The target is a membrane-binding protein from Woeseia oceani, and the chain shown may be only one domain of it.

Target: MACLLLLLTPERYSVFAISPAAEVVDISQLTINNRTGKREYGNRPFSGEARSYFANGGLARAEQYADGRRHGYLRMWHENGQPAFESSYREGRREGPTTSWWSNGNIRTRTEYLDDKPNGVAWSWYRGGQKFKRYNYDAGEPVGLQQGWRTNGKLFSNFEYRNGRTYGLRNANLCIELDDEAFVLN

Starting binder, a nanobody numbered sequentially along the chain: QVQLVESGGGLVQAGGSLRLSCAASGSSVSRLGVGWYRQAPGKQRELVAVILSNGATDYADSVEGRSTISSDNAKNTVYLQLSSLKPEDTAVYYCNAFYEPIDDEADVFDYWGQGTQVTVSS

Backbone model:
Amino acid sequence: MACLLLLLTPERYSVFAISPAAEVVDISQLTINNRTGKREYGNRPFSGEARSYFANGGLARAEQYADGRRHGYLRMWHENGQPAFESSYREGRREGPTTSWWSNGNIRTRTEYLDDKPNGVAWSWYRGGQKFKRYNYDAGEPVGLQQGWRTNGKLFSNFEYRNGRTYGLRNANLCIELDDEAFVLN
Amino acid sequence: QVQLVESGGGLVQAGGSLRLSCAASGSSVSRLGVGWYRQAPGKQRELVAVILSNGATDYADSVEGRSTISSDNAKNTVYLQLSSLKPEDTAVYYCNAFYEPIDDEADVFDYWGQGTQVTVSS
């Protein structure tokens, strides 16, 4: 009986911990050192996560830093809370997939990066989920097959880069005179 | 920040025509893809027509042959001309704008207008 008279409050469970290694700041609190190009907080190169918010209080953007350079993820959200953009950085340079999404949650783009340049395949999709473009890159330069589709799945662009030249492939037209396409100037 | 304002909706008799306008601000329509969508009550929003920044156009099957999307860069406005209107074209019509979907984080967002009602009576 007497045991129940000394109930612990929720605050005594202090199970939360302040992470001394995790520093989170508002993006507006960072400055750029014009001499080094590094992002600074408190006159020191920043390490941690910088954030910004929509007017509704939702998280809009989060960028990770190490020693004043982007390192880790860069993420953005649509105002409705759906993911909008994600990229990865190592020592200030993009690496790995960069992905974006339409506000309805459908994938929008996905591009492979290495050393700050597109390297590999780059995809894009219409808002409805249909494929739009498939491009290929080697160290930032277009290479190999490059394709584009209309919303109905019909190719409107289909060509290949070889040795710095472009070559049209069957069922592709780099010009405007596709049989069922209207081209509007002005 | 791109902003879009639709206009030109209203009540029209079956077989009639209507021109919808999407006035843009905050960026030039010459740099944007612009789409028209529609949503009837209880139905999913569907694409009607799109004009890309390079001028290429595409149309939904339901309106092909009786719709035209075009741009007027001087007025920063995209138009959707609908003709031979049918009762099933009754919907709220929305303008949507986007930059070509590339991996540039600055261009990741799409923009929507408030919509304009089109009602086609038999």
């Amino acid at each position: 009986m007497a045991c129940l008279l000394l109930l612990l409050t929720p605050e005594r469970y202090s199970v939360f911990a302040i992470s001394p290694a995790a520093e989170v700041v508002d993006i507006s609190q960072l400055t750029i050192n014009n001499r080094t190009g590094k992002r600074e907080y408190g006159n020191r190169p920043f390490s941690g996560e910088a954030r910004s918010y929509f007017a509704n209080g939702g998280l809009a953007r989060a960028e990770q830093y190490a020693d004043g350079r982007r390192h880790g993820y860069l993420r953005m959200w649509h105002e409705n809370g759906q993911p909008a953009f994600e990229s990865s950085y190592r020592e200030g340079r993009r690496e790995g997939p960069t992905t974006s999404w339409w506000s309805n949650g459908n994938i929008r783009t996905r591009t492979e990066y290495l050393d700050d340049k597109p390297n590999g395949v780059a995809w894009s999709w219409y808002r409805g989920g249909q494929k739009f473009k498939r491009y290929n890159y080697d160290a930032g330069e277009p290479v190999g097959l490059q394709q584009g589709w209309r919303t109905n799945g019909k190719l409107f662009s289909n060509f290949e880069y070889r040795n710095g030249r472009t070559y049209g492939l069957r069922n592709a037209n780099l010009c405007i005179e596709l049989d069922d396409e209207a081209f509007v100037l002005n | 920040q791109v902003q879009l304002v639709e206009s030109g909706g209203g009540l029209v008799q079956a077989g009639g025509s209507l021109r919808l306008s999407c006035a843009a601000s905050g960026s030039s329509v010459s740099r944007l893809g612009v789409g028209w969508y529609r949503q009837a009550p209880g139905k999913q929003r569907e694409l009607v027509a799109v004009i890309l920044s390079n001028g290429a156009t595409d149309y939904a099957d339901s309106v092909e042959g009786r719709s035209t999307i075009s741009s007027d860069n001087a007025k920063n406005t995209v138009y959707l001309q609908l003709s031979s209107l049918k009762p099933e074209d009754t919907a709220v019509y929305y303008c949507n704008a986007f930059y070509e979907p590339i991996d540039d984080e600055a261009d990741v967002f799409d923009y929507w207008g408030q919509g304009t009602q089109v009602t086609v009576s038999s």

All structures here, and all gains or losses in binding, are computer predictions; none has been measured in a laboratory.

The first round makes the edit F98R, and the variant ranks far lower than the starting design. F98 sits early in the binder's CDR3, where its ring packs against the target's W102. With arginine there, the model finds no reliable placement for the complex, so there are no new contacts to read. A likely reason is that a charged side chain is a poor substitute for a greasy ring against tryptophan. F98 stays.

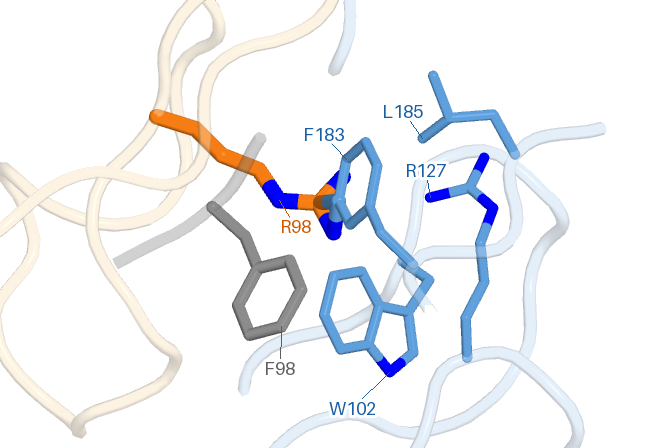
Close-up of F98R in the binder, with target residues W102, R127, F183 and L185; the old side chain is gray, the new one orange and the target blue. Dashes in these pictures mark polar contacts in a single prediction; the description keeps to bonds found in a majority of the models.

The second round pairs E100T/D110Y, both in CDR3, and the pair is predicted to destabilize the complex severely. In the starting design E100 rests on the target's F132 and forms a salt bridge with K133. D110, near the far end of the loop, packs on W102, hydrogen-bonds to S103 and pairs with R127 through a second salt bridge. Both edits remove a negative charge that faces a positive one on the target, which probably hurts, but the round cannot say which loss matters more. The variant's own pose is too uncertain to interpret, and the starting design carries on.

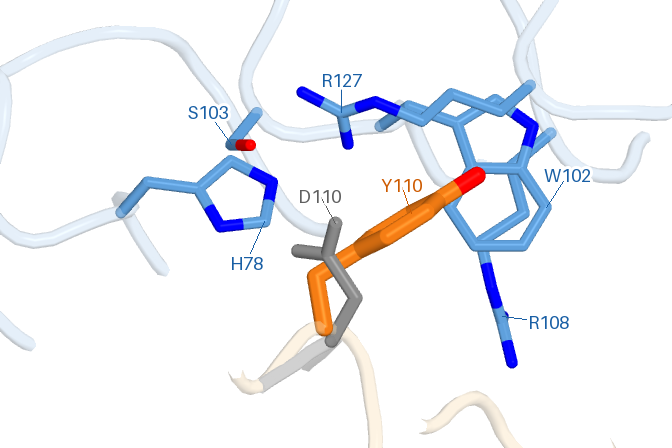
Close-up of D110Y, laid onto the earlier design's pose, with target residues H78, W102, S103, R108 and R127.

Next comes E100R/V108W, and the modelled interface deteriorates badly. E100 is again the partner of the target's K133, and arginine would set a positive charge near another positive charge. V108, later in CDR3, is a small greasy residue against A84, F85 and S100 of the target, and tryptophan is far bulkier. Either change could plausibly do the damage, and the pair leaves them unseparated. Neither edit is kept.

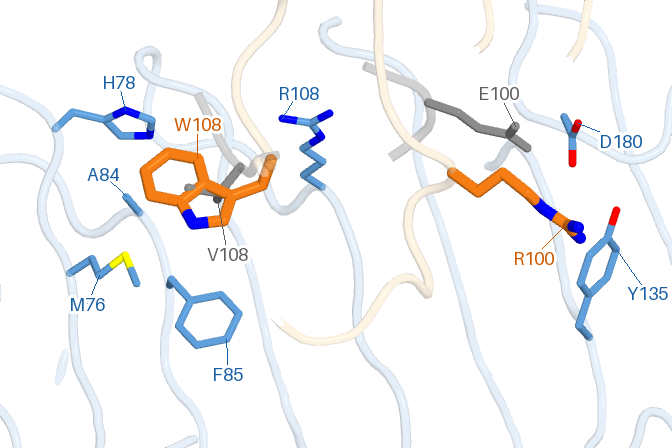
Close-up of V108W and E100R, with target residues M76, H78, A84, F85, R108, Y135 and D180.

The following round tries G55A in CDR2, and it ranks level with the best design so far. G55 has only a marginal contact with the target's V184, and A55 has no lasting contact at all. One extra methyl group at the edge of the interface is predicted to be tolerated, presumably because little depends on this position. With no gain to show, the edit is not carried forward.

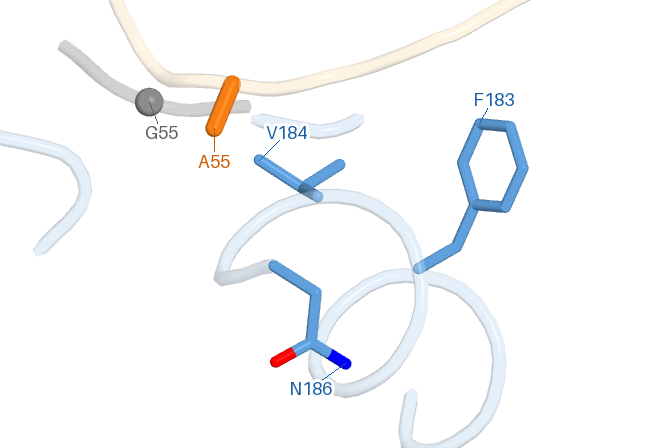
Close-up of G55A, with target residues F183, V184 and N186.

D103F is the next edit, and it ranks higher, becoming the new best design. D103 lies in the middle of CDR3, where it touches the target's T111 and Y113 and hydrogen-bonds to Y113. F103 gives up that side-chain polar contact and packs on T111, A122, Y135 and Y137, while its backbone now hydrogen-bonds to Y113. The likely reason is that an aromatic ring suits a patch holding two tyrosines better than a short acid does. Elsewhere, the backbone of T57 gains a hydrogen bond to R150, and the backbone of D107 loses one to R108. Later rounds build on F103.

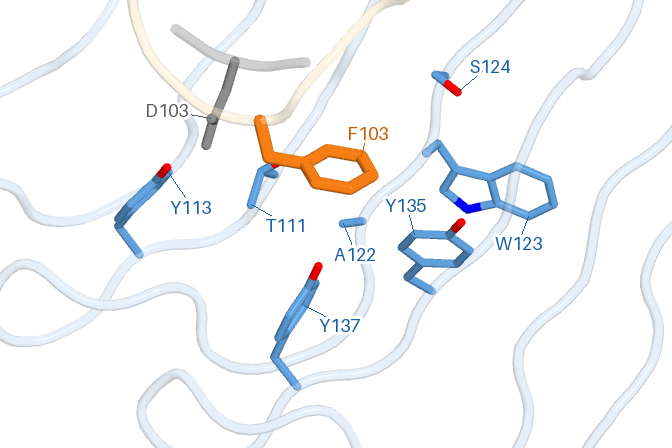
Close-up of D103F, with target residues T111, Y113, A122, W123, S124, Y135 and Y137.

The next round combines F98N/V108L, and the result ranks far lower than the best design so far. F98 still packs on the target's W102, and V108 now rests on F85 and R108. Asparagine is small and polar where the phenylalanine ring was, whereas leucine stays greasy and is only a little larger than valine. The first round shows that F98 can be costly to replace, so N98 is a reasonable suspect, but V108L was not tested alone and cannot be cleared. The model offers no trustworthy pose, and both edits are dropped.

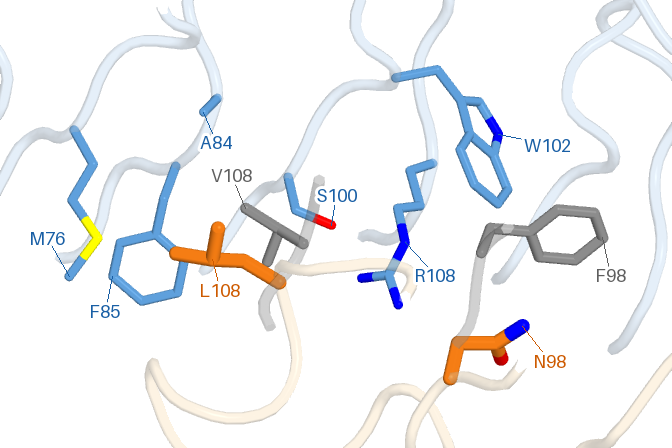
Close-up of V108L and F98N, with target residues M76, A84, F85, S100, W102 and R108.

P101F follows, and the variant ranks about the same as the best design so far. P101, next to E100 in CDR3, packs on the target's W102, R108, S124 and F132. F101 packs on K133 and Y135 instead, and the whole pose shifts. E105 gains packing on R61 and the backbone of V108 gains a hydrogen bond to R108, while F103 loses T111 and A122, and D110 loses its hydrogen bond to S103. Gains and losses seem roughly to cancel. Proline remains at 101 for now.

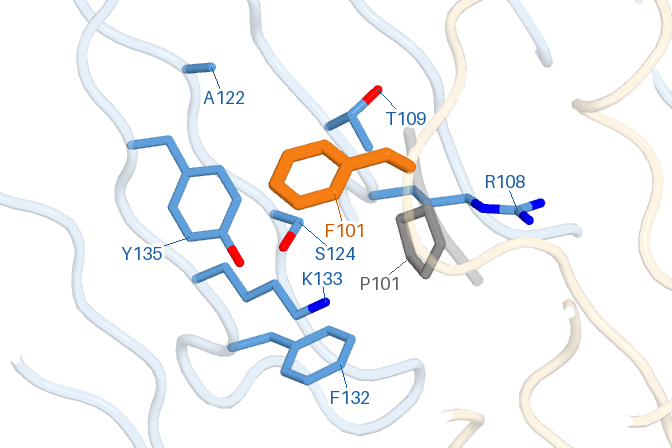
Close-up of P101F, with target residues R108, T109, A122, S124, F132, K133 and Y135.

I102R/D110H comes next, and together the edits are predicted to be highly damaging. I102 has only a light contact with the target's R108 and T109, and an arginine there would bring positive charge close to R108. D110 still holds its salt bridge with R127, and histidine does not offer the same firm negative charge. Both changes make the charges fit less well, which may explain the fall, though their shares are unknown. The model does not settle on a pose, and neither edit is kept.

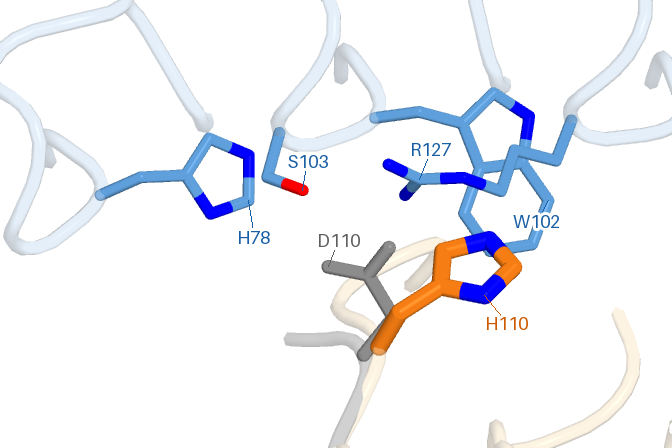
Close-up of D110H, laid onto the earlier design's pose, with target residues H78, W102, S103 and R127.

Another pair, D58H/D110W, ranks far lower than the best design so far. D58 is in CDR2, where its side chain hydrogen-bonds to T151 and to the backbone of T151 and N152 on the target. D110 keeps its place beside W102, S103 and R127. Histidine and tryptophan both replace an acid, and losing the charge opposite R127 is a likely part of the problem, but the effect of D58H stays hidden behind its partner. Without a dependable pose, nothing more can be read, and both acids remain.

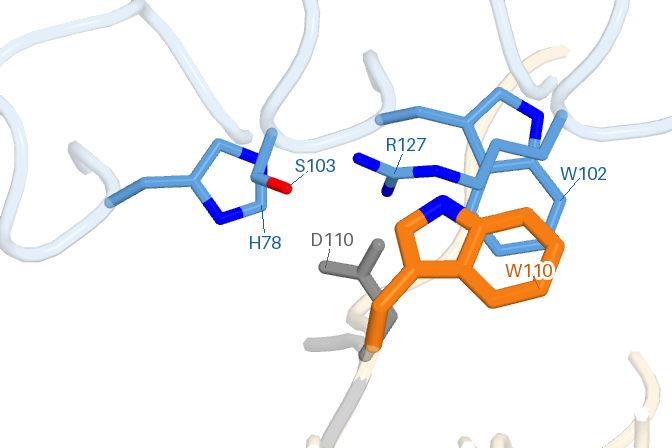
Close-up of D110W, laid onto the earlier design's pose, with target residues H78, W102, S103 and R127.

D110Y is then tried by itself, and the modelled interface again deteriorates badly. This round isolates position 110: swapping the acid for tyrosine is enough for a large predicted loss, with no second edit to blame. The aromatic ring might have been expected to suit the target's W102, but it cannot replace the salt bridge with R127, and that missing charge is the probable reason. D110 is retained.

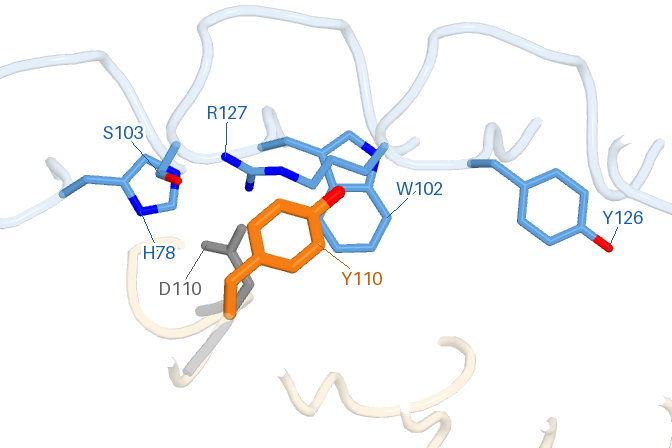
Close-up of D110Y, laid onto the earlier design's pose, with target residues H78, W102, S103, Y126 and R127.

The next round returns to position 101 with P101D, which is predicted to stabilize the complex and becomes the new best design. The proline's packing on the target's W102, R108, S124 and F132 gives way to a salt bridge between D101 and K133, and the pose shifts. L52 now reaches F156, and the backbones of D107 and V108 both hydrogen-bond to R108. In exchange, F103 loses its packing on T111, A122 and Y137. An acid beside a lysine is a natural match, and that attraction probably outweighs the lost packing. D101 joins F103 in the design.

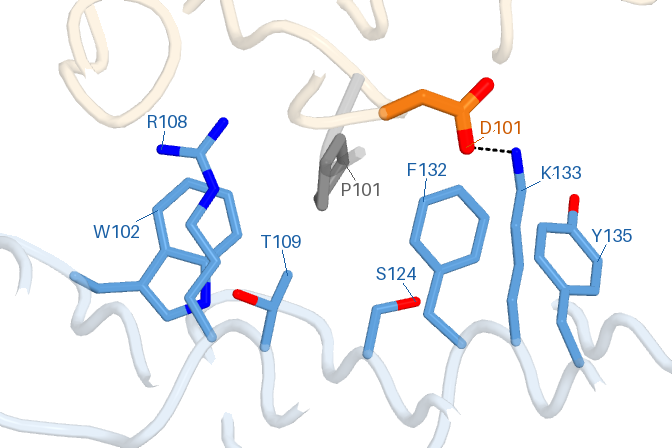
Close-up of P101D, with target residues W102, R108, T109, S124, F132, K133 and Y135.

L52Y/Y99D comes next, and the pair ranks higher, giving another new best design. In CDR2, L52 packs on the target's F132 and F156; Y52 packs on W102, Y126 and F132, and its side chain hydrogen-bonds to the backbone of R127. In CDR3, residue 99 hydrogen-bonds to R108 through its backbone both before and after the edit. The pose shifts again: N54 and A56 pick up Y126 and I102 picks up F85, while D58 loses its contacts with T151 and N152. Tyrosine's mix of ring and hydroxyl plausibly helps at 52, but the edits came together, so the gain belongs to the pair. Both are carried forward.

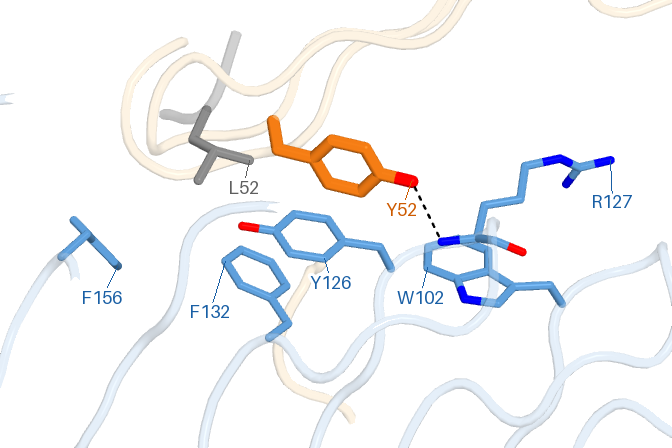
Close-up of L52Y, with target residues W102, Y126, R127, F132 and F156.

F98Y/D101F is the next combination, and it ranks far lower than the best design so far. This time the model does give a readable pose. Y98 still packs on the target's W102, and F101 packs on A122, W123, S124, K133 and Y135, though the salt bridge from D101 to K133 is gone. The contact list looks rich, so contacts alone do not account for so large a drop. The lost charge at 101 may contribute, as may the hydroxyl added at 98. Neither edit is kept.

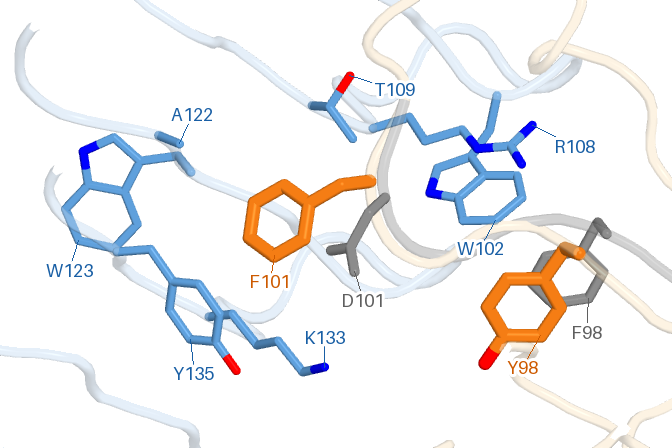
Close-up of D101F and F98Y, with target residues W102, R108, T109, A122, W123, K133 and Y135.

D101F is now tested alone, and it ranks lower, though not by as much as the pair did. F101 makes the same broad set of packing contacts, N54 gains F132, F103 regains T111, and D110 forms a salt bridge with R108. Even so, the modelled interface is worse, which suggests that the acid facing K133 is worth more than the extra packing. The smaller fall also hints that F98Y adds harm of its own in the previous round. D101 stays.

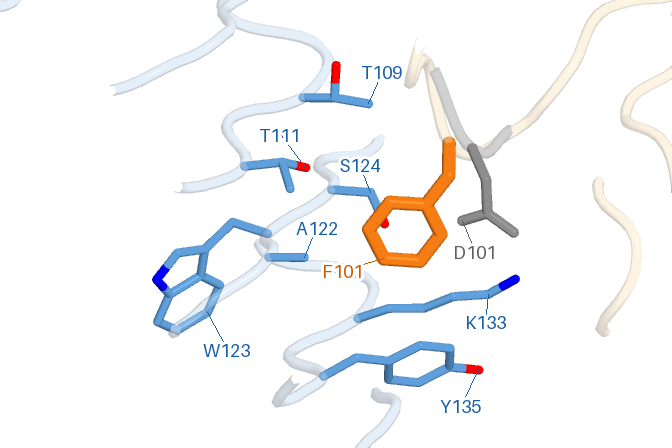
Close-up of D101F, with target residues T109, T111, A122, W123, S124, K133 and Y135.

The next edit is D110E, and it ranks level with the best design so far. After the earlier shifts in pose, D110 has little more than a glancing contact with the target's R108. The longer E110 reaches R127 and forms a salt bridge, and the backbone of V108 gains a hydrogen bond to R108. The new bridge brings no predicted gain, but keeping the negative charge probably explains why this edit is tolerated. Aspartate is left in place.

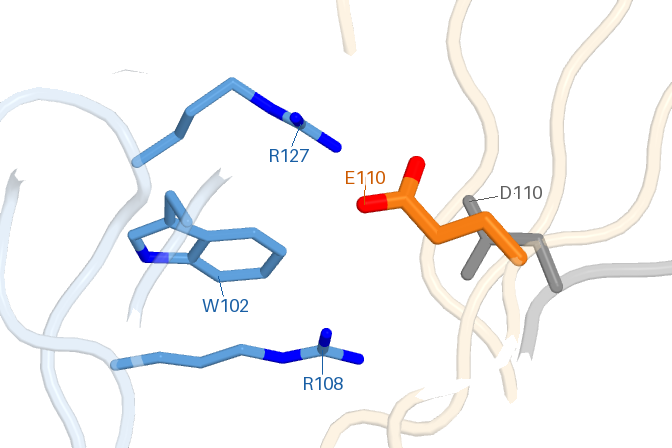
Close-up of D110E, with target residues W102, R108 and R127.

Y52G follows, and it is predicted to destabilize the complex severely. Y52 packs on the target's W102, Y126 and F132 and hydrogen-bonds to the backbone of R127; G52 keeps no lasting contact, and A56 packing on R150 is the only gain. Glycine has no side chain to fill the space, which is the simplest explanation. The round shows that the design now leans on the side chain at 52, although it does not compare tyrosine with the original leucine. Y52 remains.

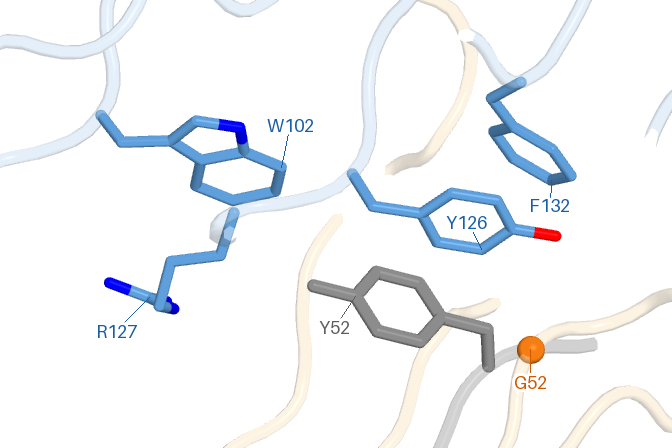
Close-up of Y52G, with target residues W102, Y126, R127 and F132.

The run ends here, and the best design overall is the one carrying L52Y, Y99D, P101D and D103F. It ranks far higher than the starting design, and its predicted pose is a confident one.

Final binder: QVQLVESGGGLVQAGGSLRLSCAASGSSVSRLGVGWYRQAPGKQRELVAVIYSNGATDYADSVEGRSTISSDNAKNTVYLQLSSLKPEDTAVYYCNAFDEDIFDEADVFDYWGQGTQVTVSS

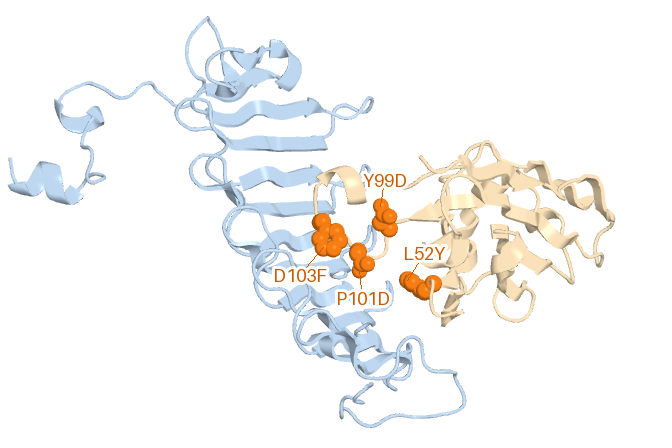
The whole final complex, with the target in pale blue, the binder in pale orange, and the side chains that differ from the start as orange spheres.

Taken together, the predictions favor a binder that matches this target's mix of aromatic and positively charged residues, mostly through CDR3 with support from CDR2.

Position 98 favors phenylalanine against the target's W102. Arginine alone is badly damaging there, and asparagine and tyrosine both appear in pairs that fall far, so polar or charged replacements are best avoided.

Position 52 needs a side chain with some substance near W102, Y126 and F132. Tyrosine arrives in a successful pair, and removing it for glycine is costly.

Position 101 favors an acid facing K133: aspartate beats proline, and phenylalanine does no better than proline and worse than aspartate. E100 makes a salt bridge with the same lysine and is best left alone, though its replacements were only tried alongside other edits.

Position 103 favors an aromatic ring, with phenylalanine outranking aspartate near the target's tyrosines.

Position 110 should keep a negative charge. Glutamate is tolerated, tyrosine alone is strongly damaging, and histidine and tryptophan fail in pairs.

E105, never edited, forms salt bridges with R61, R70 and R94 in the final model, which makes it a sensible residue to preserve. V108 fits a small greasy pocket edge by M76 and F85; larger replacements appear only in failing pairs, so caution is wise there but the case is unproven. The same doubt covers arginine at 102 and histidine at 58.

The broad habit to avoid is adding positive charge, or removing negative charge, where the binder faces the target's arginines and lysine. Extra packing does not reliably make up for a lost salt bridge.